Review of a minibinder against a Kurthia transposase domain

The target is the helix-turn-helix domain of an ISL3 family transposase from Kurthia. The binding site combines a stretch of strand with the domain's N-terminal helix and nearby loops. All structures and outcomes described here are computed, and none rests on a binding measurement.

Target sequence: MHTFFNIPRTIQLDFIDDILYATPKRDKICPCGGKRHLHHKKEQDIRHSYTYEYGTITIRLTMYYERCQTCHVTTRHDGGLDVIHKTTANYRKLVKTVATEHSLGHAANQFDVPKATIQGWMRE

Starting binder, 63 residues: KRKRVALILIEFIENGPSPEDVIEFLRSIKSKAGKVLLEIFKKNGSLSPEVIKKVFEKYKNEQ

Predicted complex (target, then binder):
Amino acid sequence: MHTFFNIPRTIQLDFIDDILYATPKRDKICPCGGKRHLHHKKEQDIRHSYTYEYGTITIRLTMYYERCQTCHVTTRHDGGLDVIHKTTANYRKLVKTVATEHSLGHAANQFDVPKATIQGWMRE
Amino acid sequence: KRKRVALILIEFIENGPSPEDVIEFLRSIKSKAGKVLLEIFKKNGSLSPEVIKKVFEKYKNEQ
Repeated sequence: MHTFFNIPRTIQLDFIDDILYATPKRDKICPCGGKRHLHHKKEQDIRHSYTYEYGTITIRLTMYYERCQTCHVTTRHDGGLDVIHKTTANYRKLVKTVATEHSLGHAANQFDVPKATIQGWMRE
Repeated sequence: KRKRVALILIEFIENGPSPEDVIEFLRSIKSKAGKVLLEIFKKNGSLSPEVIKKVFEKYKNEQ
């Protein structure tokens, strides 16, 4: 299951009412050595993958907003999926691959993503 | 609904996963349809697209 979706096994996956929930483990230890406390969390619908039978697969991802008690840095933890504007790095890679192998226009139509957005992802 | 997860499960099985991976997927489906499919898979060692669709249709209004 995790390999099929290209999701780390540190993220729990559950289908509830036809929704794919993704729940990461909290990252309770700050790089500074301090302990992090949960400030708040939220669930957000994130485009993650694509299948031939269904099309775009959206996950309902829990994201943690954690604050280190020692250095006071607040960090958004997304389970390592690199969430940007409701997409994961995996999703952006799939879209870029289709744009490269077929065309920018084909990818824009298939994924319902503006061409300019895909071009931005293809740049560094 | 169960139609989305049914289509994803069918594609997952077509990719040739291990029996343990199929069981893990079926346990992740938190519904009566998921439990029924798990029992069928344990008994028969396989799930066809037709069986998957029928079970999700039969239990579409249940947990």

In the starting model, the binder's Val5, Ile8, Phe25 and Ile29 gather around target Phe15, while its Phe12 lies against target Met1 and Phe4. The backbones of binder Ser28 and Lys30 hydrogen bond to the backbone of Phe15. Salt bridges join binder Glu24 to target Arg9 and binder Lys30 to target Asp14. Each variant makes one replacement in the incumbent, the best binder design so far, and is compared with it.

The first variant puts serine in place of Glu11, a first-helix residue that hydrogen bonds to target Thr51 and rests against Thr51 and Glu53. The modelled interaction gets weaker, and the starting design stays. No reliable pose emerges, but serine may be too short to reach the loop that glutamate touches.

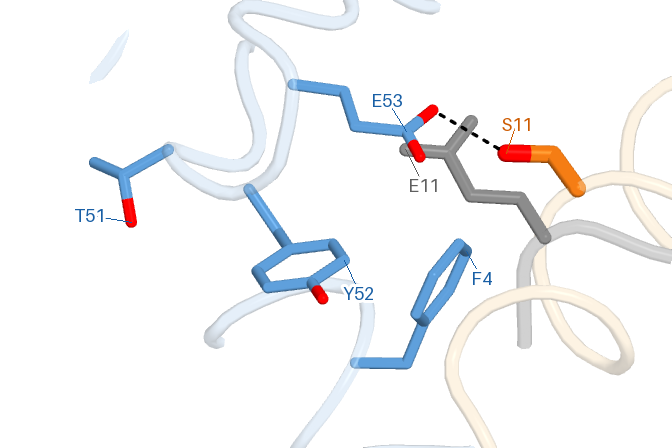
Serine (orange) in place of binder Glu11 (gray), with target Phe4, Thr51, Tyr52 and Glu53 in blue. Dashes in these pictures mark polar contacts in a single prediction; a bond that most other predictions lack is treated as absent in the text.

Leucine in place of Arg4 changes a first-helix residue that lies against target Asp18 and Tyr54 and hydrogen bonds to the backbone of target Thr58. The predicted interaction gets stronger, and this variant becomes the incumbent. Leu4 touches Tyr54 and bonds through its backbone to Asp18. The Thr58 bond is gone, as are binder Glu11's contacts with target Thr51. A nonpolar side chain with less flexibility to lose may suit this spot well enough to outweigh those losses.

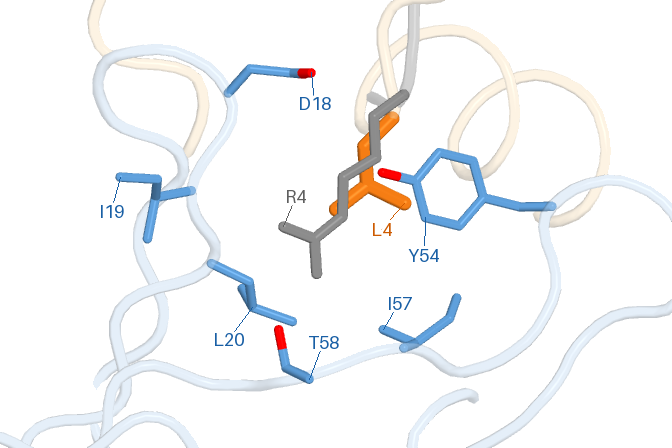
Leucine in place of Arg4, with target Asp18, Tyr54, Ile57 and Thr58.

Binder Val5, also in the first helix, touches target Phe15 and bonds through its backbone to target Asp18. With alanine in its place, the modelled interaction becomes much weaker. Ala5 keeps these contacts, so they do not explain the drop by themselves. Valine's extra methyl groups probably fill space beside the ring that alanine leaves empty.

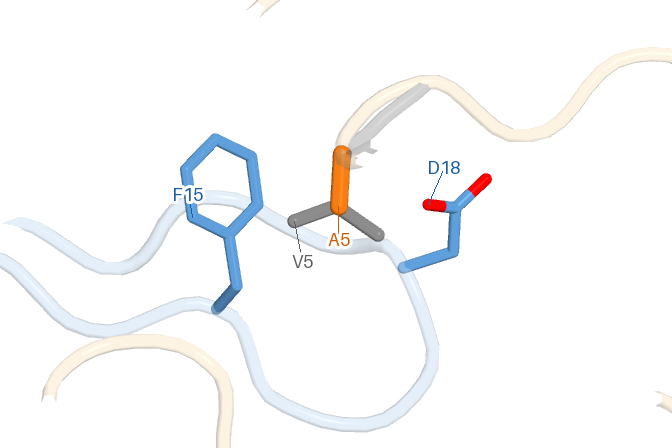
Alanine in place of Val5, with target Phe15 and Asp18.

Proline in place of Lys3 alters a loop residue that rests on target Asp18 just ahead of the binder's first helix. The result is a weaker predicted interaction. Pro3 only grazes Asp18, and its ring may restrict the backbone unfavorably at the entrance to the helix.

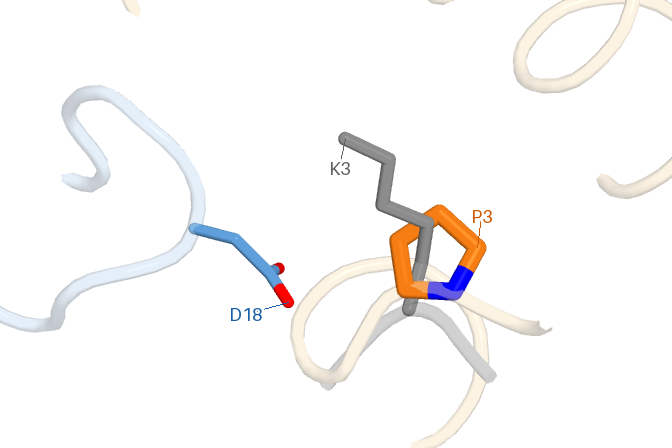
Proline in place of Lys3, beside target Asp18.

The next variant has asparagine in place of Lys3, at the same contact with target Asp18. The modelled interaction is essentially unchanged, and the incumbent keeps lysine. Asn3 also hardly reaches Asp18, which suggests that this contact is dispensable and that proline's cost comes from its backbone.

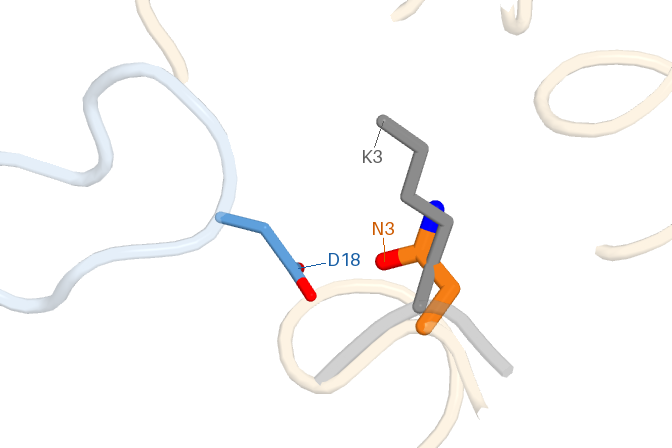
Asparagine in place of Lys3, beside target Asp18.

Valine in place of Leu4 shortens a residue that touches target Tyr54 and bonds through its backbone to target Asp18. Predicted strength stays about level, so leucine remains. Val4 keeps these contacts and also leans on Asp18. Elsewhere, binder Glu11 meets target Thr51 and binder Phe25 meets target Phe5, but binder Glu14 approaches the like charge of target Glu53. The gains and the repulsion may cancel, or either aliphatic side chain may simply suffice.

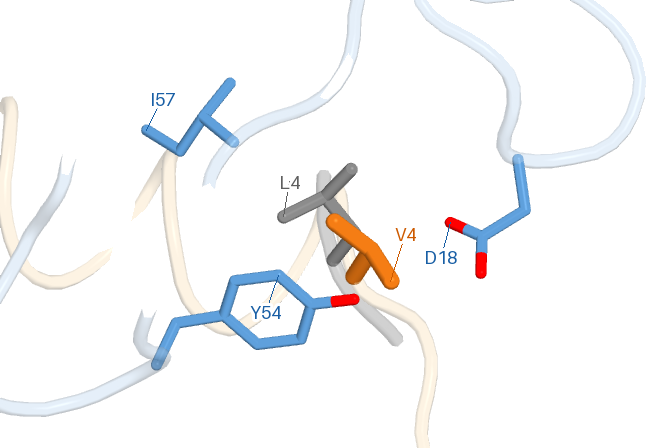
Valine in place of Leu4, with target Asp18, Tyr54 and Ile57.

In the binder's second helix, isoleucine goes in place of Phe25, whose ring sits against target Met1 and Phe15. The modelled interaction weakens sharply. There is no dependable pose to inspect, though a shorter, branched side chain plausibly cannot cover the surface that the flat ring does.

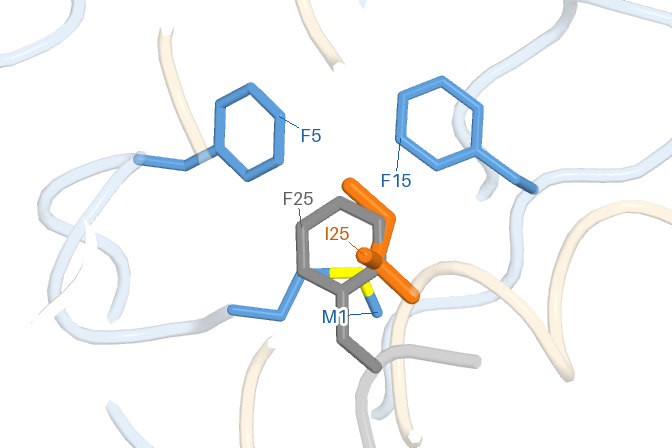
Isoleucine in place of Phe25, with target Met1, Phe5 and Phe15.

Glutamine in place of Ile29 changes a contact with target Phe15 in the loop after that helix. This makes the predicted interaction far weaker, and the binder cannot be placed with confidence. A polar amide is probably a poor substitute for hydrocarbon beside the aromatic ring.

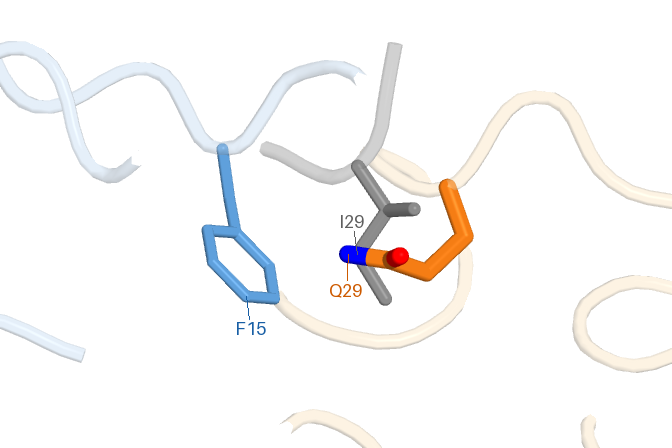
Glutamine in place of Ile29, beside target Phe15.

Histidine in place of Val5 returns to the residue that touches target Phe15 and bonds to target Asp18. A much weaker modelled interaction follows, with no trustworthy pose. Histidine is larger and more polar than valine, and together with the alanine result this suggests a snug, nonpolar space.

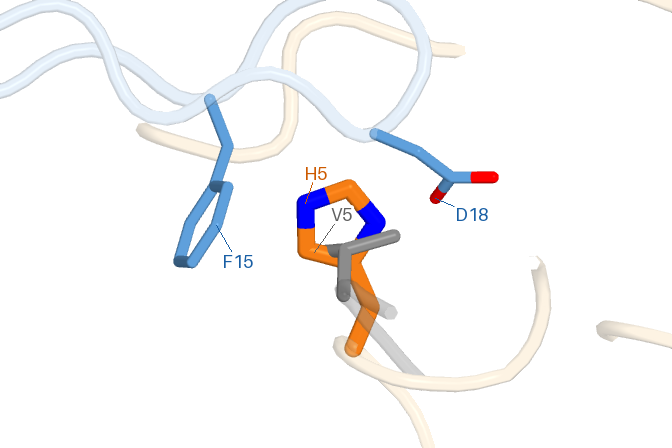
Histidine in place of Val5, with target Phe15 and Asp18.

Binder Ser28, at the end of the second helix, touches target Met1 and shares a backbone hydrogen bond with target Phe15. Phenylalanine in its place leaves the predicted interaction far weaker. The pose is uncertain, but a rigid ring could crowd the target strand and keep the backbones apart.

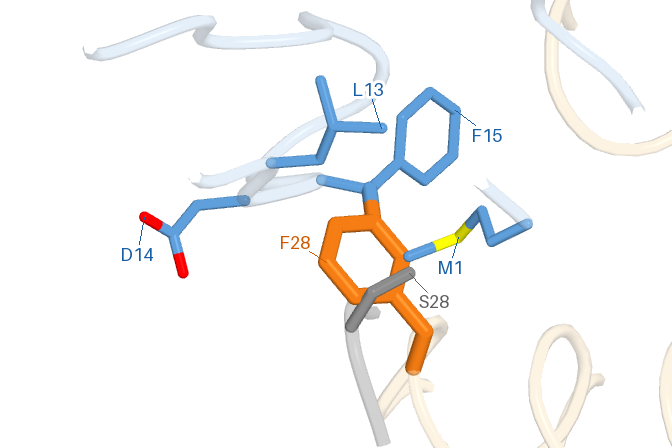
Phenylalanine in place of Ser28, with target Met1, Leu13, Asp14 and Phe15.

Phenylalanine in place of Glu24 changes the second-helix residue that forms a salt bridge with target Arg9. The modelled interaction gets much weaker, and no convincing arrangement of the complex appears. Loss of the charge pair is a likely contributor, since an uncharged ring cannot form it.

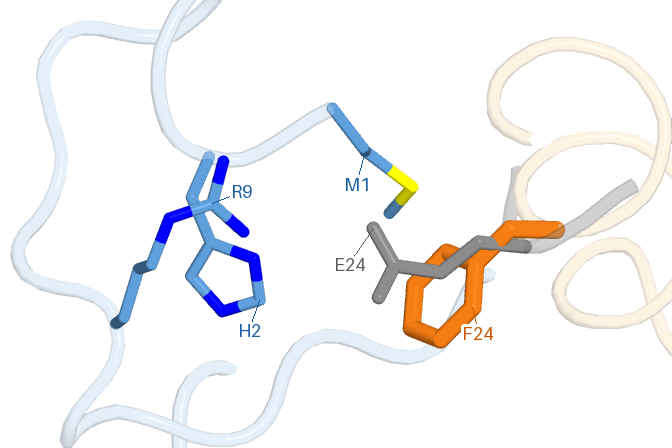
Phenylalanine in place of Glu24, with target Met1, His2 and Arg9.

Isoleucine in place of Ser28 revisits the residue that touches target Met1 and bonds to the backbone of target Phe15. The modelled interaction gets stronger, and the new incumbent carries both Leu4 and Ile28. Ile28 preserves the backbone bond while nestling against target Met1, Leu13 and Phe15. It seems to fill a nonpolar hollow that serine underfills and phenylalanine does not fit.

Other contacts shift too and may contribute. Binder Glu11 gains a hydrogen bond to target Tyr50, and binder Glu24 and Phe25 reach target Met1 and Phe5, respectively. Binder Leu4 and Leu7 leave target Tyr54, and binder Ile29 eases off target Phe15.

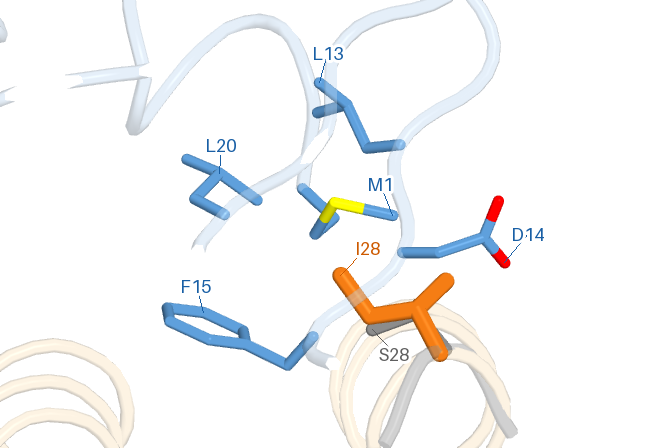
Isoleucine in place of Ser28, with target Met1, Leu13, Asp14, Phe15 and Leu20.

Lysine in place of Leu7 alters a first-helix residue that now has no steady contact with the target. The predicted interaction strengthens, and Lys7 joins the incumbent. The lysine only brushes target Tyr50, so its own contacts do not explain the gain. Binder Glu11 trades contact with target Phe4 for Tyr52, and binder Glu14 gains a hydrogen bond to that tyrosine. The effect may be indirect, with a positive charge one helical turn from Glu11 helping to position the glutamates.

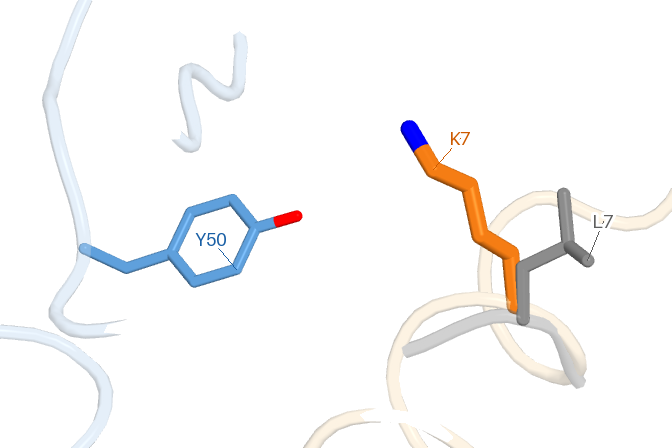
Lysine in place of Leu7, beside target Tyr50.

Tyrosine goes in place of Ile29, which by now makes only glancing contact with target Phe15. The modelled interaction is far weaker, and the binder's placement is unreliable. So light a contact does not account for the loss. As both glutamine and tyrosine fare badly, a compact aliphatic residue may be needed to shape the loop between binder residues 28 and 30, whose backbones bond to the target.

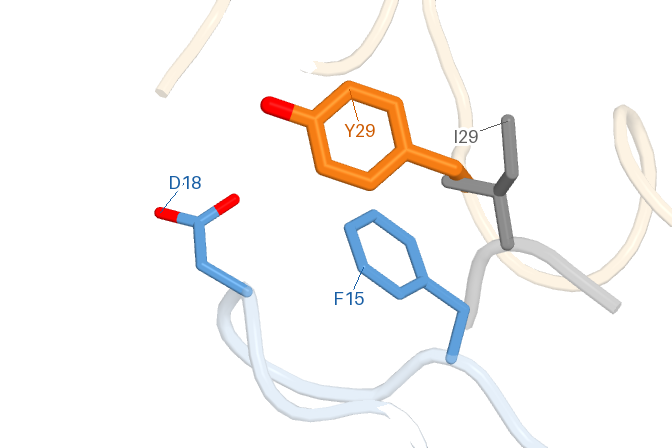
Tyrosine in place of Ile29, with target Phe15 and Asp18.

Tryptophan in place of Phe25 enlarges a ring that now contacts target Met1, Phe5 and Phe15. The predicted interaction weakens greatly. Trp25 keeps those partners and adds target Phe4, but binder Lys3 loses target Asp18, and binder Glu11 and Glu14 lose target Tyr52. The larger ring may shift the binder, gaining local contact at the expense of fit elsewhere.

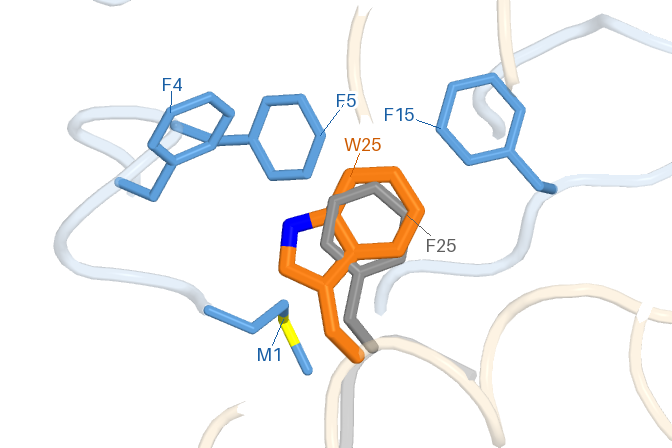
Tryptophan in place of Phe25, with target Met1, Phe4, Phe5 and Phe15.

Serine in place of Phe25 offers a small polar group to the same target patch of Met1, Phe5 and Phe15. Again the modelled interaction is much weaker. Ser25 touches Met1 and hydrogen bonds to its backbone, but reaches neither aromatic ring. Binder Ile8 and Ile28 gain contact with target Phe15 and Asp14, respectively, while binder Glu14 loses its bond to target Tyr52 and binder Glu24 leaves Met1. The new hydrogen bond apparently cannot repay the lost aromatic packing.

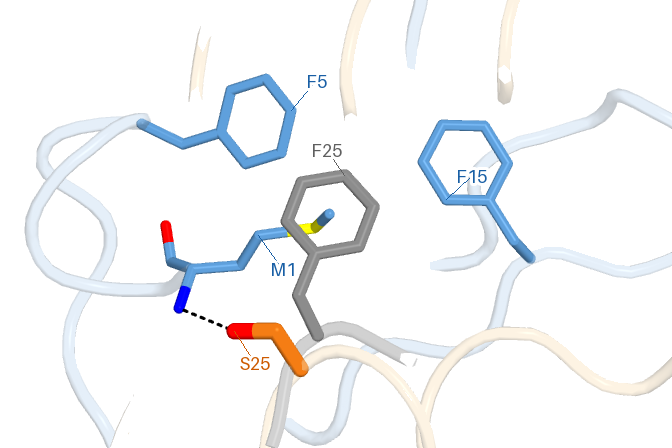
Serine in place of Phe25, with target Met1, Phe5 and Phe15.

In the incumbent, Ile28 lies against target Met1 and Leu13 and keeps its backbone bond to target Phe15. Phenylalanine in its place gives a far weaker predicted interaction and no settled pose. This echoes the earlier phenylalanine replacement here and suggests that shape matters as well as hydrophobicity.

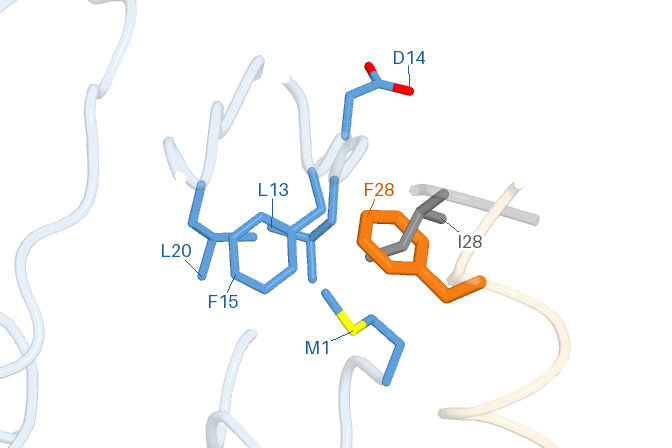
Phenylalanine in place of Ile28, with target Met1, Leu13, Asp14, Phe15 and Leu20.

Tryptophan in place of Glu24 changes a residue that touches target Met1 and pairs with target Arg9. The modelled interaction gets weaker, and glutamate stays. Trp24 lies against target His2, Phe5 and Leu13, but the salt bridge is gone. Binder Phe12 also loses Met1, and binder Glu11 and Glu14 lose target Tyr52. The new packing may partly offset the missing charge pair, which could be why the setback is milder than with phenylalanine, although that was tried in an earlier incumbent.

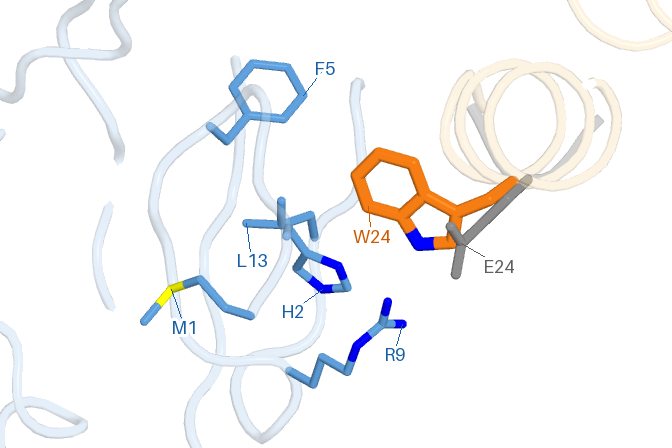
Tryptophan in place of Glu24, with target Met1, His2, Phe5, Arg9 and Leu13.

The best design overall carries leucine in place of Arg4, lysine in place of Leu7 and isoleucine in place of Ser28. Its modelled interaction is much stronger than that of the starting design, and its interface is predicted with confidence.

Final binder sequence: KRKLVAKILIEFIENGPSPEDVIEFLRIIKSKAGKVLLEIFKKNGSLSPEVIKKVFEKYKNEQ

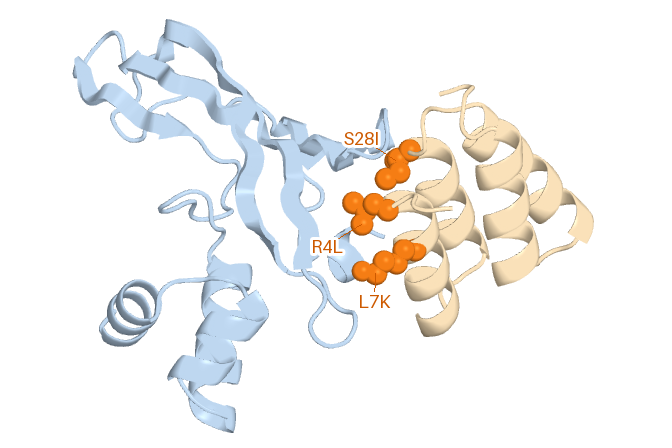
The whole final complex, with the target in pale blue, the binder in pale orange and its changed side chains, Leu4, Lys7 and Ile28, as orange spheres.

The predictions favor a closely fitted nonpolar face over target Met1, Phe4, Phe5, Leu13, Phe15 and Ile57. Among the binder residues tried, that means leucine or valine at position 4, valine at 5, phenylalanine at 25, and isoleucine at 28 and at the adjoining loop position 29. Binder Ile8 and Phe12 complete this face but are untested. Hydrogen bonds run from the binder's backbone at 4 and 5 to target Asp18, and at 28 and 30 to target Phe15.

Around that core, the predictions favor binder Glu24 opposite target Arg9, glutamate over serine at 11, and lysine over leucine at 7. Binder Glu14 and Lys30, also untested, pair with target Tyr52 and Asp14, respectively. The choices to avoid in the binder, on these predictions, are proline at 3, alanine or histidine at 5, aromatic rings at 24, 28 and 29, glutamine at 29, and either shrinking or enlarging the phenylalanine at 25.